# Mutational analysis of a minibinder against 5-formyltetrahydrofolate cyclo-ligase

The target was 5-formyltetrahydrofolate cyclo-ligase from Croceimicrobium.

Target sequence: MKVSKQHIRSEILNKLQSLDSHLKEKWDHELQKVLFSFIEDIQPRTIHSFIPMDHEVNHWPVLETLHQKGITIIIPQIAPNRVLKPIIYEGKDQLKQSKWGTWEPLKGELYEQSIDLIICPGLAFDPKGGRLGYGGGYYDRFLKLHPESQTLALCYPFMLQAEIPTEAHDIRIKTILCKP

Starting binder sequence: DDDDDEERYEKAEEMARILKELYREAEKRPKSPEDREAALRMVAALFFWVIVGMDDEEQDIFLDLYEELF

All structures and binding outcomes described here were computed from modeled complexes, and none was measured.

## Step 1. F48Y

The first mutation was F48Y in binder helix 2, where the phenylalanine packed against target M53, G101 and Y134. It was predicted to hurt binding severely. No reliable complex emerged, although the burial of a polar hydroxyl may have been poorly accommodated in this sequence.

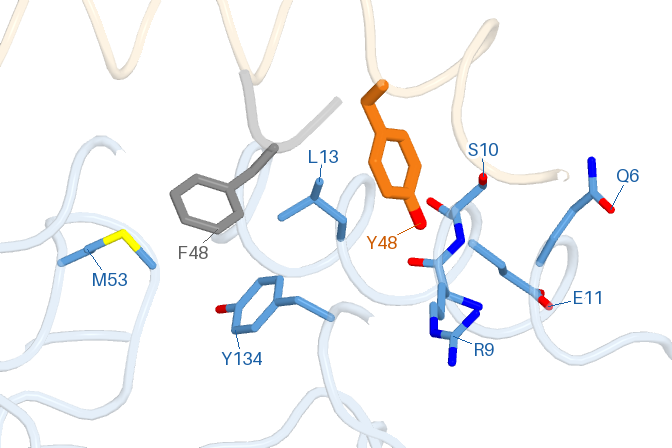
F48Y overlaid on the earlier pose, with the old side chain gray, the new one orange and target residues, including M53 and Y134, blue. These views use one predicted model apiece and draw its polar contacts as dashes; the description keeps to bonds found in a majority of the models.

## Step 2. A44S

Binder A44, in helix 2, rested against target G101. Given A44S, binding was expected to be essentially unaltered. Serine kept this packing and hydrogen-bonded to the G101 backbone, a gain perhaps offset by the cost of desolvating its hydroxyl. The mutation was not retained.

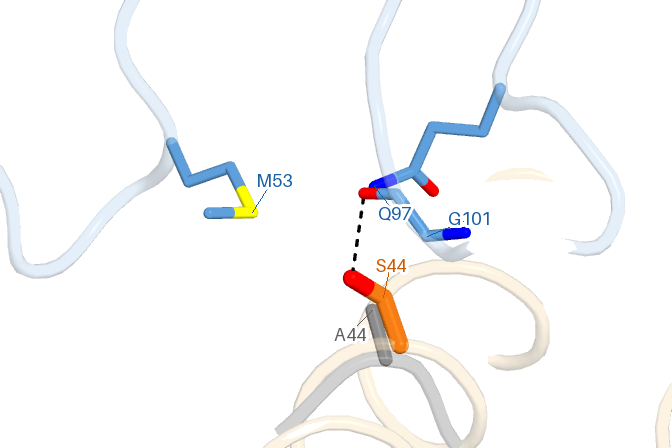
A44S with target M53, Q97 and G101.

## Step 3. A45D

The neighboring binder residue, A45, only grazed target Q17. The A45D variant showed little change in predicted binding and was set aside. Aspartate brushed target H55, while binder A44 gained target Q97 and binder F48 traded target M53 for H55. Binder W49 lost its packing on target N14 and its hydrogen bond to Q17, so gains and losses may have balanced.

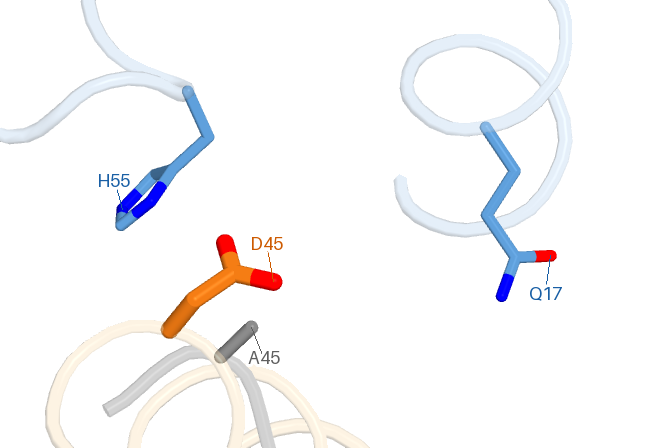
A45D with target Q17 and H55.

## Step 4. D1M/I51L

Binder D1 made no persistent target contact, and I51, in helix 2, lay at the edge of target Y134. Versus the parent sequence (the best design so far), D1M/I51L was predicted to be the stronger binder and became the new parent. M1 also lacked steady contacts, whereas L51 packed against Y134, and binder Y23 lost its packing on target S98. Leucine may have fitted the aromatic ring better, but neither mutation was tested alone.

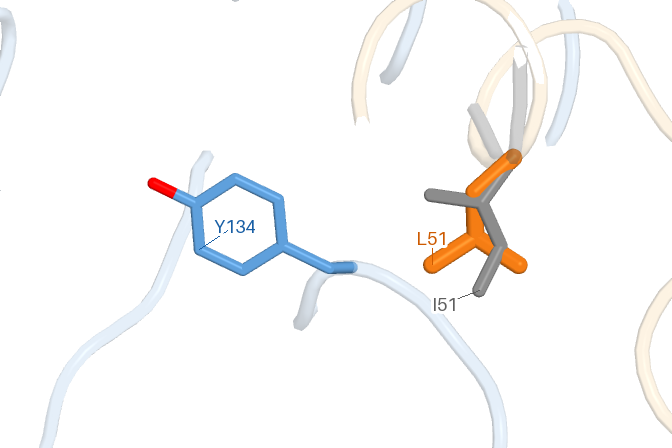
I51L with target Y134.

## Step 5. A44G/L63E

Binder A44 packed on target G101, and L63, in helix 3, on target R82. The computed outlook for A44G/L63E was strongly negative, and no dependable pose was found. Glycine can destabilize a helix and glutamate removes a nonpolar packing surface, so either could have been responsible.

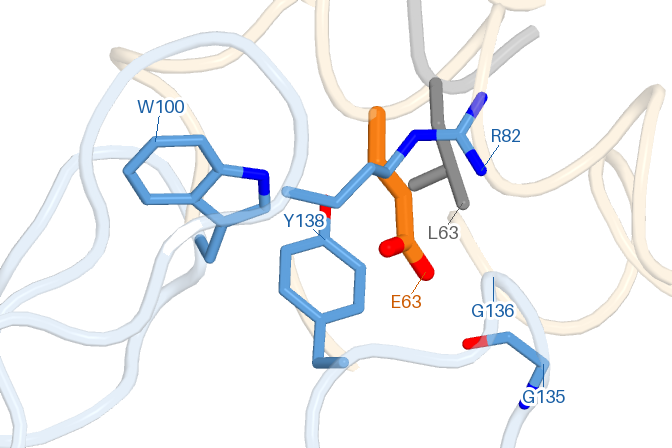
L63E overlaid on the earlier pose, with target R82, W100 and Y138.

## Step 6. W49K

Binder W49, in helix 2, lay against target N14 and Q17 and hydrogen-bonded to the latter. Introducing W49K gave tighter predicted binding, and the mutation joined the parent sequence. Lysine hydrogen-bonded to N14, the backbone of binder A45 bonded to Q17, and binder R41 packed on target D54. A flexible, charged side chain may have suited this polar stretch of target helix better than a bulky indole.

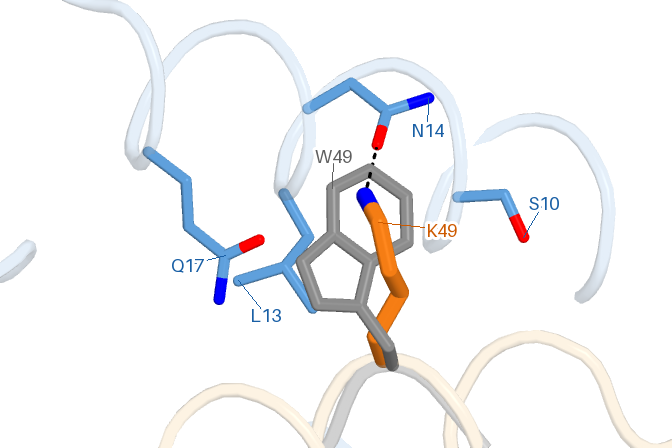
W49K with target S10, L13, N14 and Q17.

## Step 7. Y23L

Y23L altered a residue in binder helix 1 that packed on target K99. It was predicted to hurt binding. Leucine still touched K99, and binder A45 lost its bond to target Q17, but new hydrogen bonds joined binder K49 to Q17 and binder E67 to target Y138 and the N81 backbone. These contacts did not readily explain the decline.

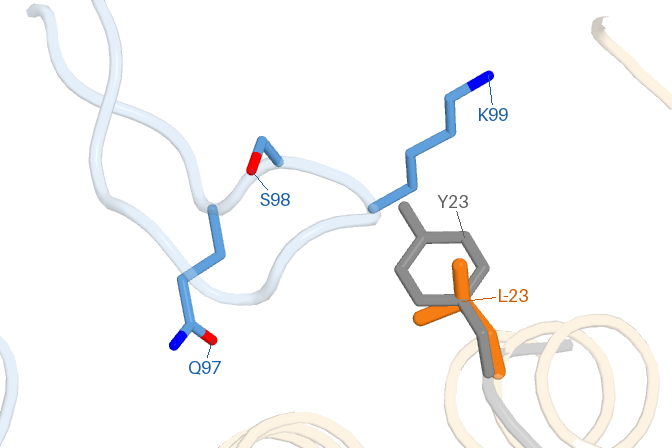
Y23L with target Q97, S98 and K99.

## Step 8. R41P

Binder R41, in helix 2, packed against target D54 and formed a salt bridge with it. Given R41P, the expected binding was greatly diminished. Proline made only marginal contact with target Q97. It removed the charge pair and, lacking a backbone amide hydrogen, may also have distorted the helix.

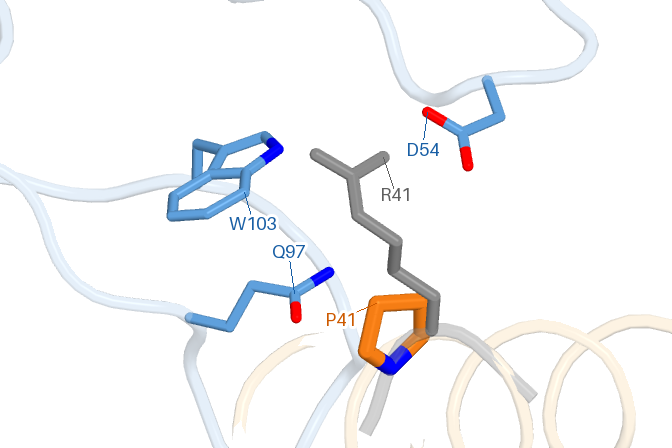
R41P with target D54, Q97 and W103.

## Step 9. L40D

Binder L40, also in helix 2, packed against target Q97. The L40D variant showed reduced binding in the model. Aspartate scarcely reached Q97, suggesting that a short, charged side chain could not replace leucine's nonpolar surface.

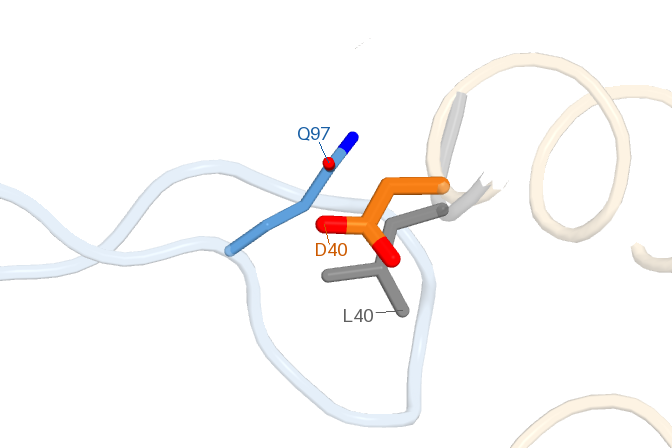
L40D with target Q97.

## Step 10. F48L/F70T

Binder F48 sat among target M53, W100, G101 and Y134, while the terminal F70 touched target K99. Versus the parent sequence, F48L/F70T was predicted to bind about equally well and was not adopted. L48 kept only M53 and Y134, and T70 still touched K99. Binder Y66 gained a backbone hydrogen bond to K99, while binder R41 lost its packing on target D54 and binder A45 its bond to target Q17. Neither ring appeared essential, although opposing effects could have canceled.

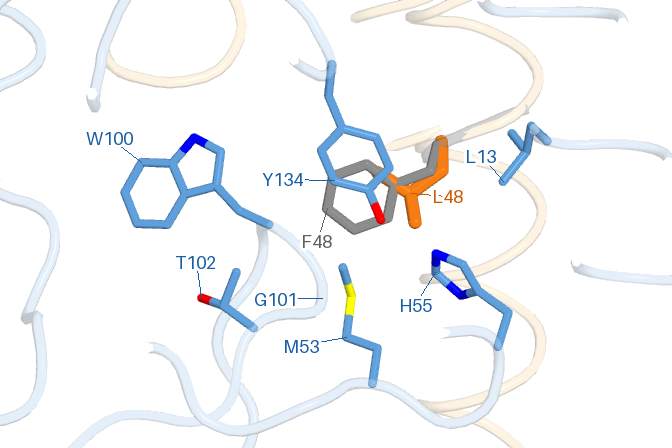
F48L with target M53, W100, G101 and Y134.

## Step 11. Q59K

Binder Q59, in helix 3, hydrogen-bonded to target R9 and the Y134 backbone. The computed outlook for Q59K was negative. Lysine preserved the backbone bond and packed on target G135, but binder L51 lost its packing on Y134. The likely difficulty was that a positive charge now lay beside R9 in place of a hydrogen-bond acceptor.

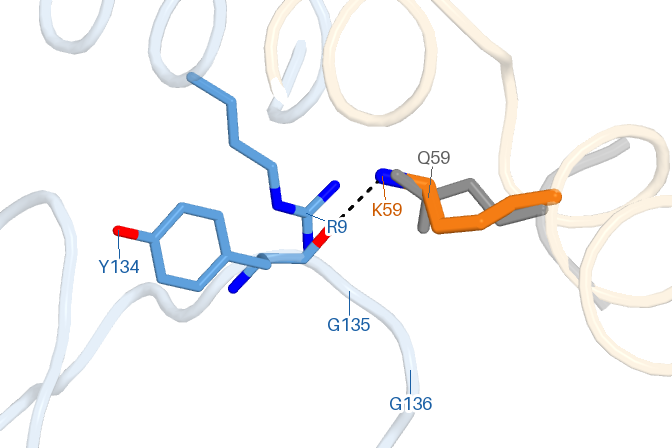
Q59K with target R9, Y134, G135 and G136.

## Step 12. L51V

Binder L51 packed against target Y134. Introducing L51V left predicted binding steady, and leucine was kept. The shorter valine hardly reached the ring, which suggested that close packing here contributed little on its own.

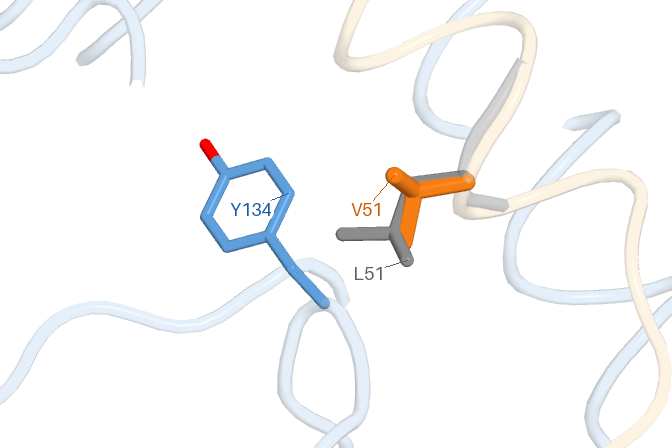
L51V with target Y134.

## Step 13. V52L/F70D

V52L/F70D changed both binder helix 2 and the terminus. V52 nestled against target R9, S10, L13 and Y134, with a backbone hydrogen bond to S10, while F70 touched target K99. The pair was predicted to hurt binding severely and gave no credible pose. Leucine may have overfilled a snug site, but an effect of the aspartate could not be excluded.

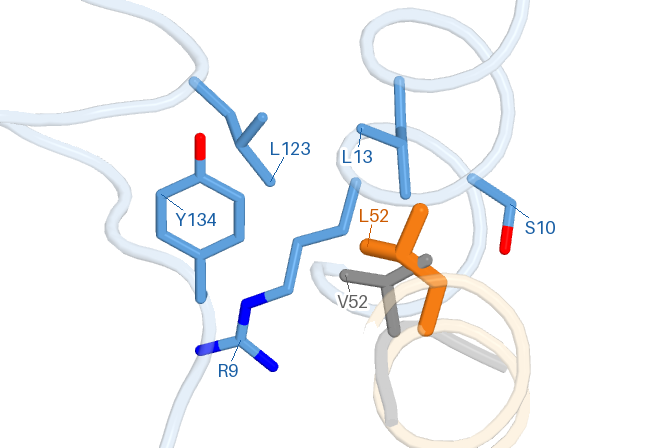
V52L overlaid on the earlier pose, with target R9, S10, L13 and Y134.

## Step 14. F48Y

Binder F48 contacted target M53, W100, G101 and Y134 in a parent sequence that now carried D1M/W49K/I51L. Given F48Y in this background, binding was expected to improve, and the mutation was carried forward. Tyrosine packed on M53, W100 and Y134 and hydrogen-bonded to the W100 backbone, although binder K49 lost its bond to target N14. The contrast with step 1 suggested that the intervening mutations, perhaps those at nearby positions 49 and 51, allowed the hydroxyl to find a partner.

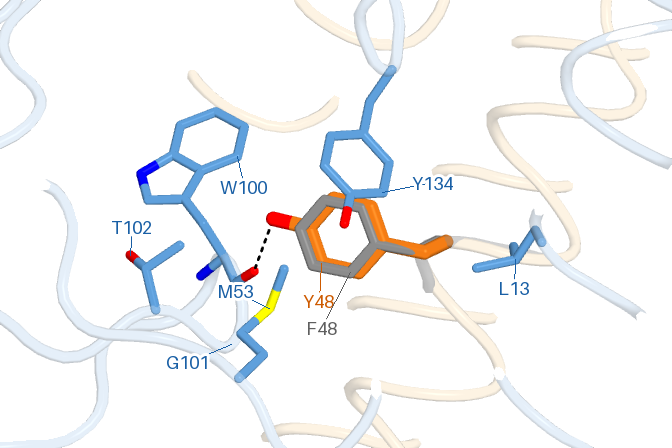
F48Y with target M53, W100, G101 and Y134.

## Step 15. F47H

Binder F47, in helix 2, packed against target W100. The F47H variant showed sharply reduced predicted binding, and no trustworthy complex was obtained. The smaller, more polar imidazole was probably a poor substitute for a phenyl ring against tryptophan.

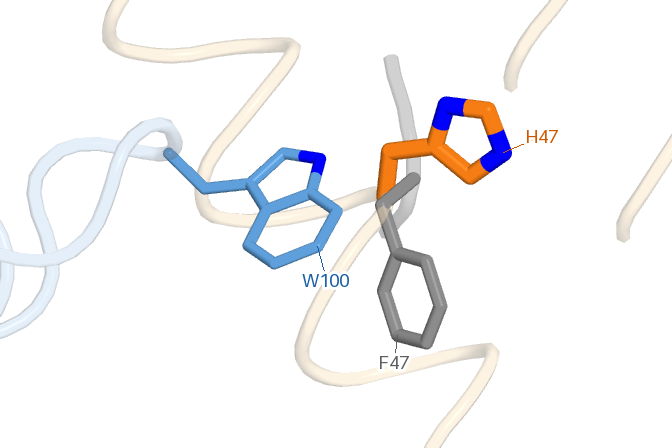
F47H with target W100.

## Step 16. D60L

Binder D60, in helix 3, held target R82 through a salt bridge and a backbone hydrogen bond. Versus the parent sequence, D60L was predicted to be much the weaker binder and could not be placed reliably. Leucine cannot pair with arginine's charge, so the salt bridge may have been an important anchor.

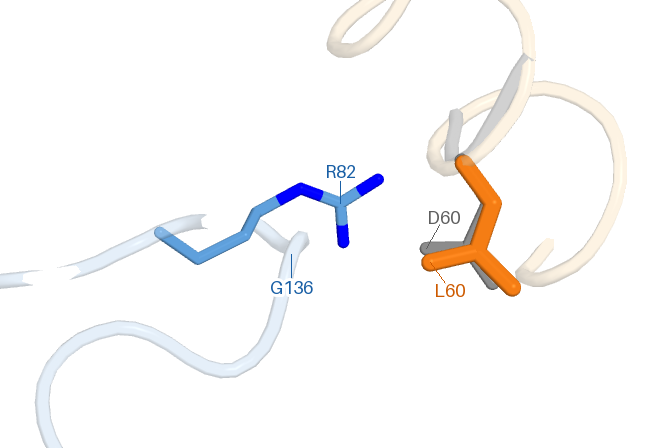
D60L overlaid on the earlier pose, with target R82 and G136.

## Step 17. M54H

Binder M54, in the loop between helices 2 and 3, made only glancing contact with target Q6. The computed outlook for M54H was strongly negative. The binder adopted a different pose, with histidine just reaching target R82 and G135. Methionine may have supported the binder's own shape, since its slight target contact did not explain so large an effect.

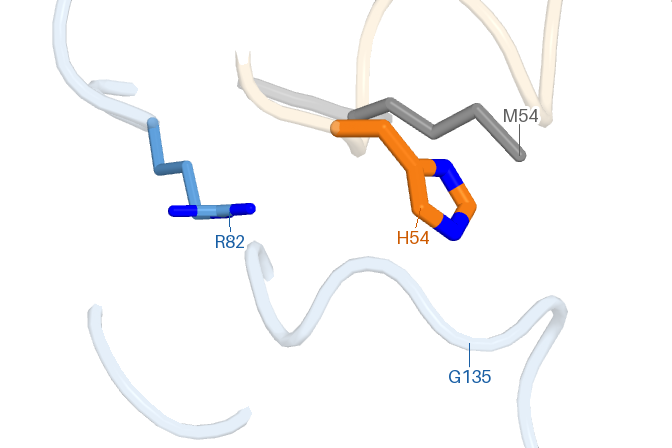
M54H with target R82 and G135, with the old binder overlaid on the new pose.

## Step 18. K49Q

Binder K49 by now only skimmed target L13, N14 and Q17. Introducing K49Q gave far looser predicted binding, with no convincing pose. Polarity alone was apparently insufficient. Lysine's charge or length may have mattered, although its sparse contacts offered no clear explanation.

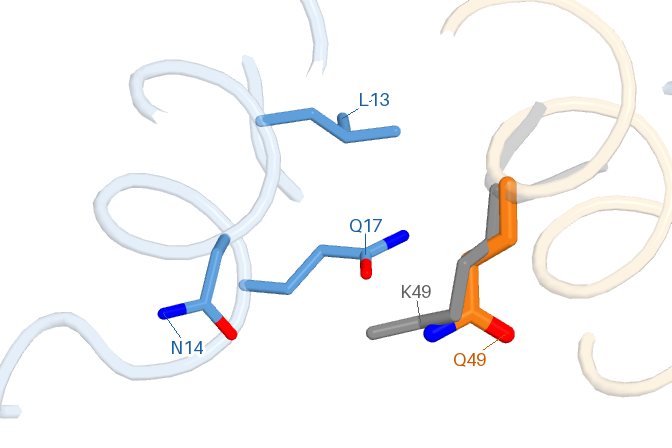
K49Q overlaid on the earlier pose, with target L13, N14 and Q17.

## The final design and the target's preferences

The best design came from step 14 and carried D1M/F48Y/W49K/I51L. It was predicted to bind far better than the starting sequence, with a confidently modeled interface.

Final binder sequence: MDDDDEERYEKAEEMARILKELYREAEKRPKSPEDREAALRMVAALFYKVLVGMDDEEQDIFLDLYEELF

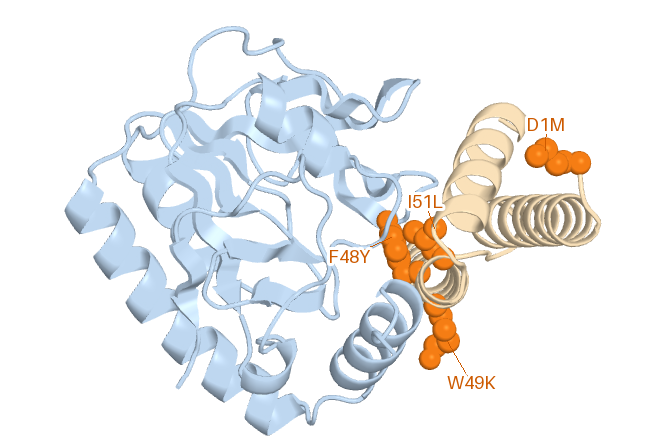
The final complex, with the target pale blue, the binder pale orange and side chains that differ from the start as orange spheres.

The predictions favored a largely nonpolar center on binder helix 2, with phenylalanine at 47 against target W100 and valine at 52 against target R9, S10 and L13. Tyrosine at 48 added a hydrogen bond to the W100 backbone, but was favored only after D1M/W49K/I51L. Lysine was preferred at 49 over both tryptophan and glutamine. Positions 44, 45 and 51 tolerated serine, aspartate and valine, respectively, without benefit.

Around this center, the modeled interface paired complementary charges: binder R41 with target D54, binder D56 with target K5 and R9, and binder D60 and D64 with target R82. The predictions also favored neutral glutamine at binder position 59, tyrosine at 23, leucine at 40 and methionine at 54. Binder L63, Y66 and E67 covered target W100, although none was changed on its own.

The mutations to avoid, by these predictions, were those that put proline at 41, removed the acid at 60, placed a positive charge beside target R9, or introduced aspartate at 40, leucine at 23 or histidine at 47 or 54. A44G/L63E and V52L/F70D were strongly disfavored as pairs, with the individual contributions unresolved.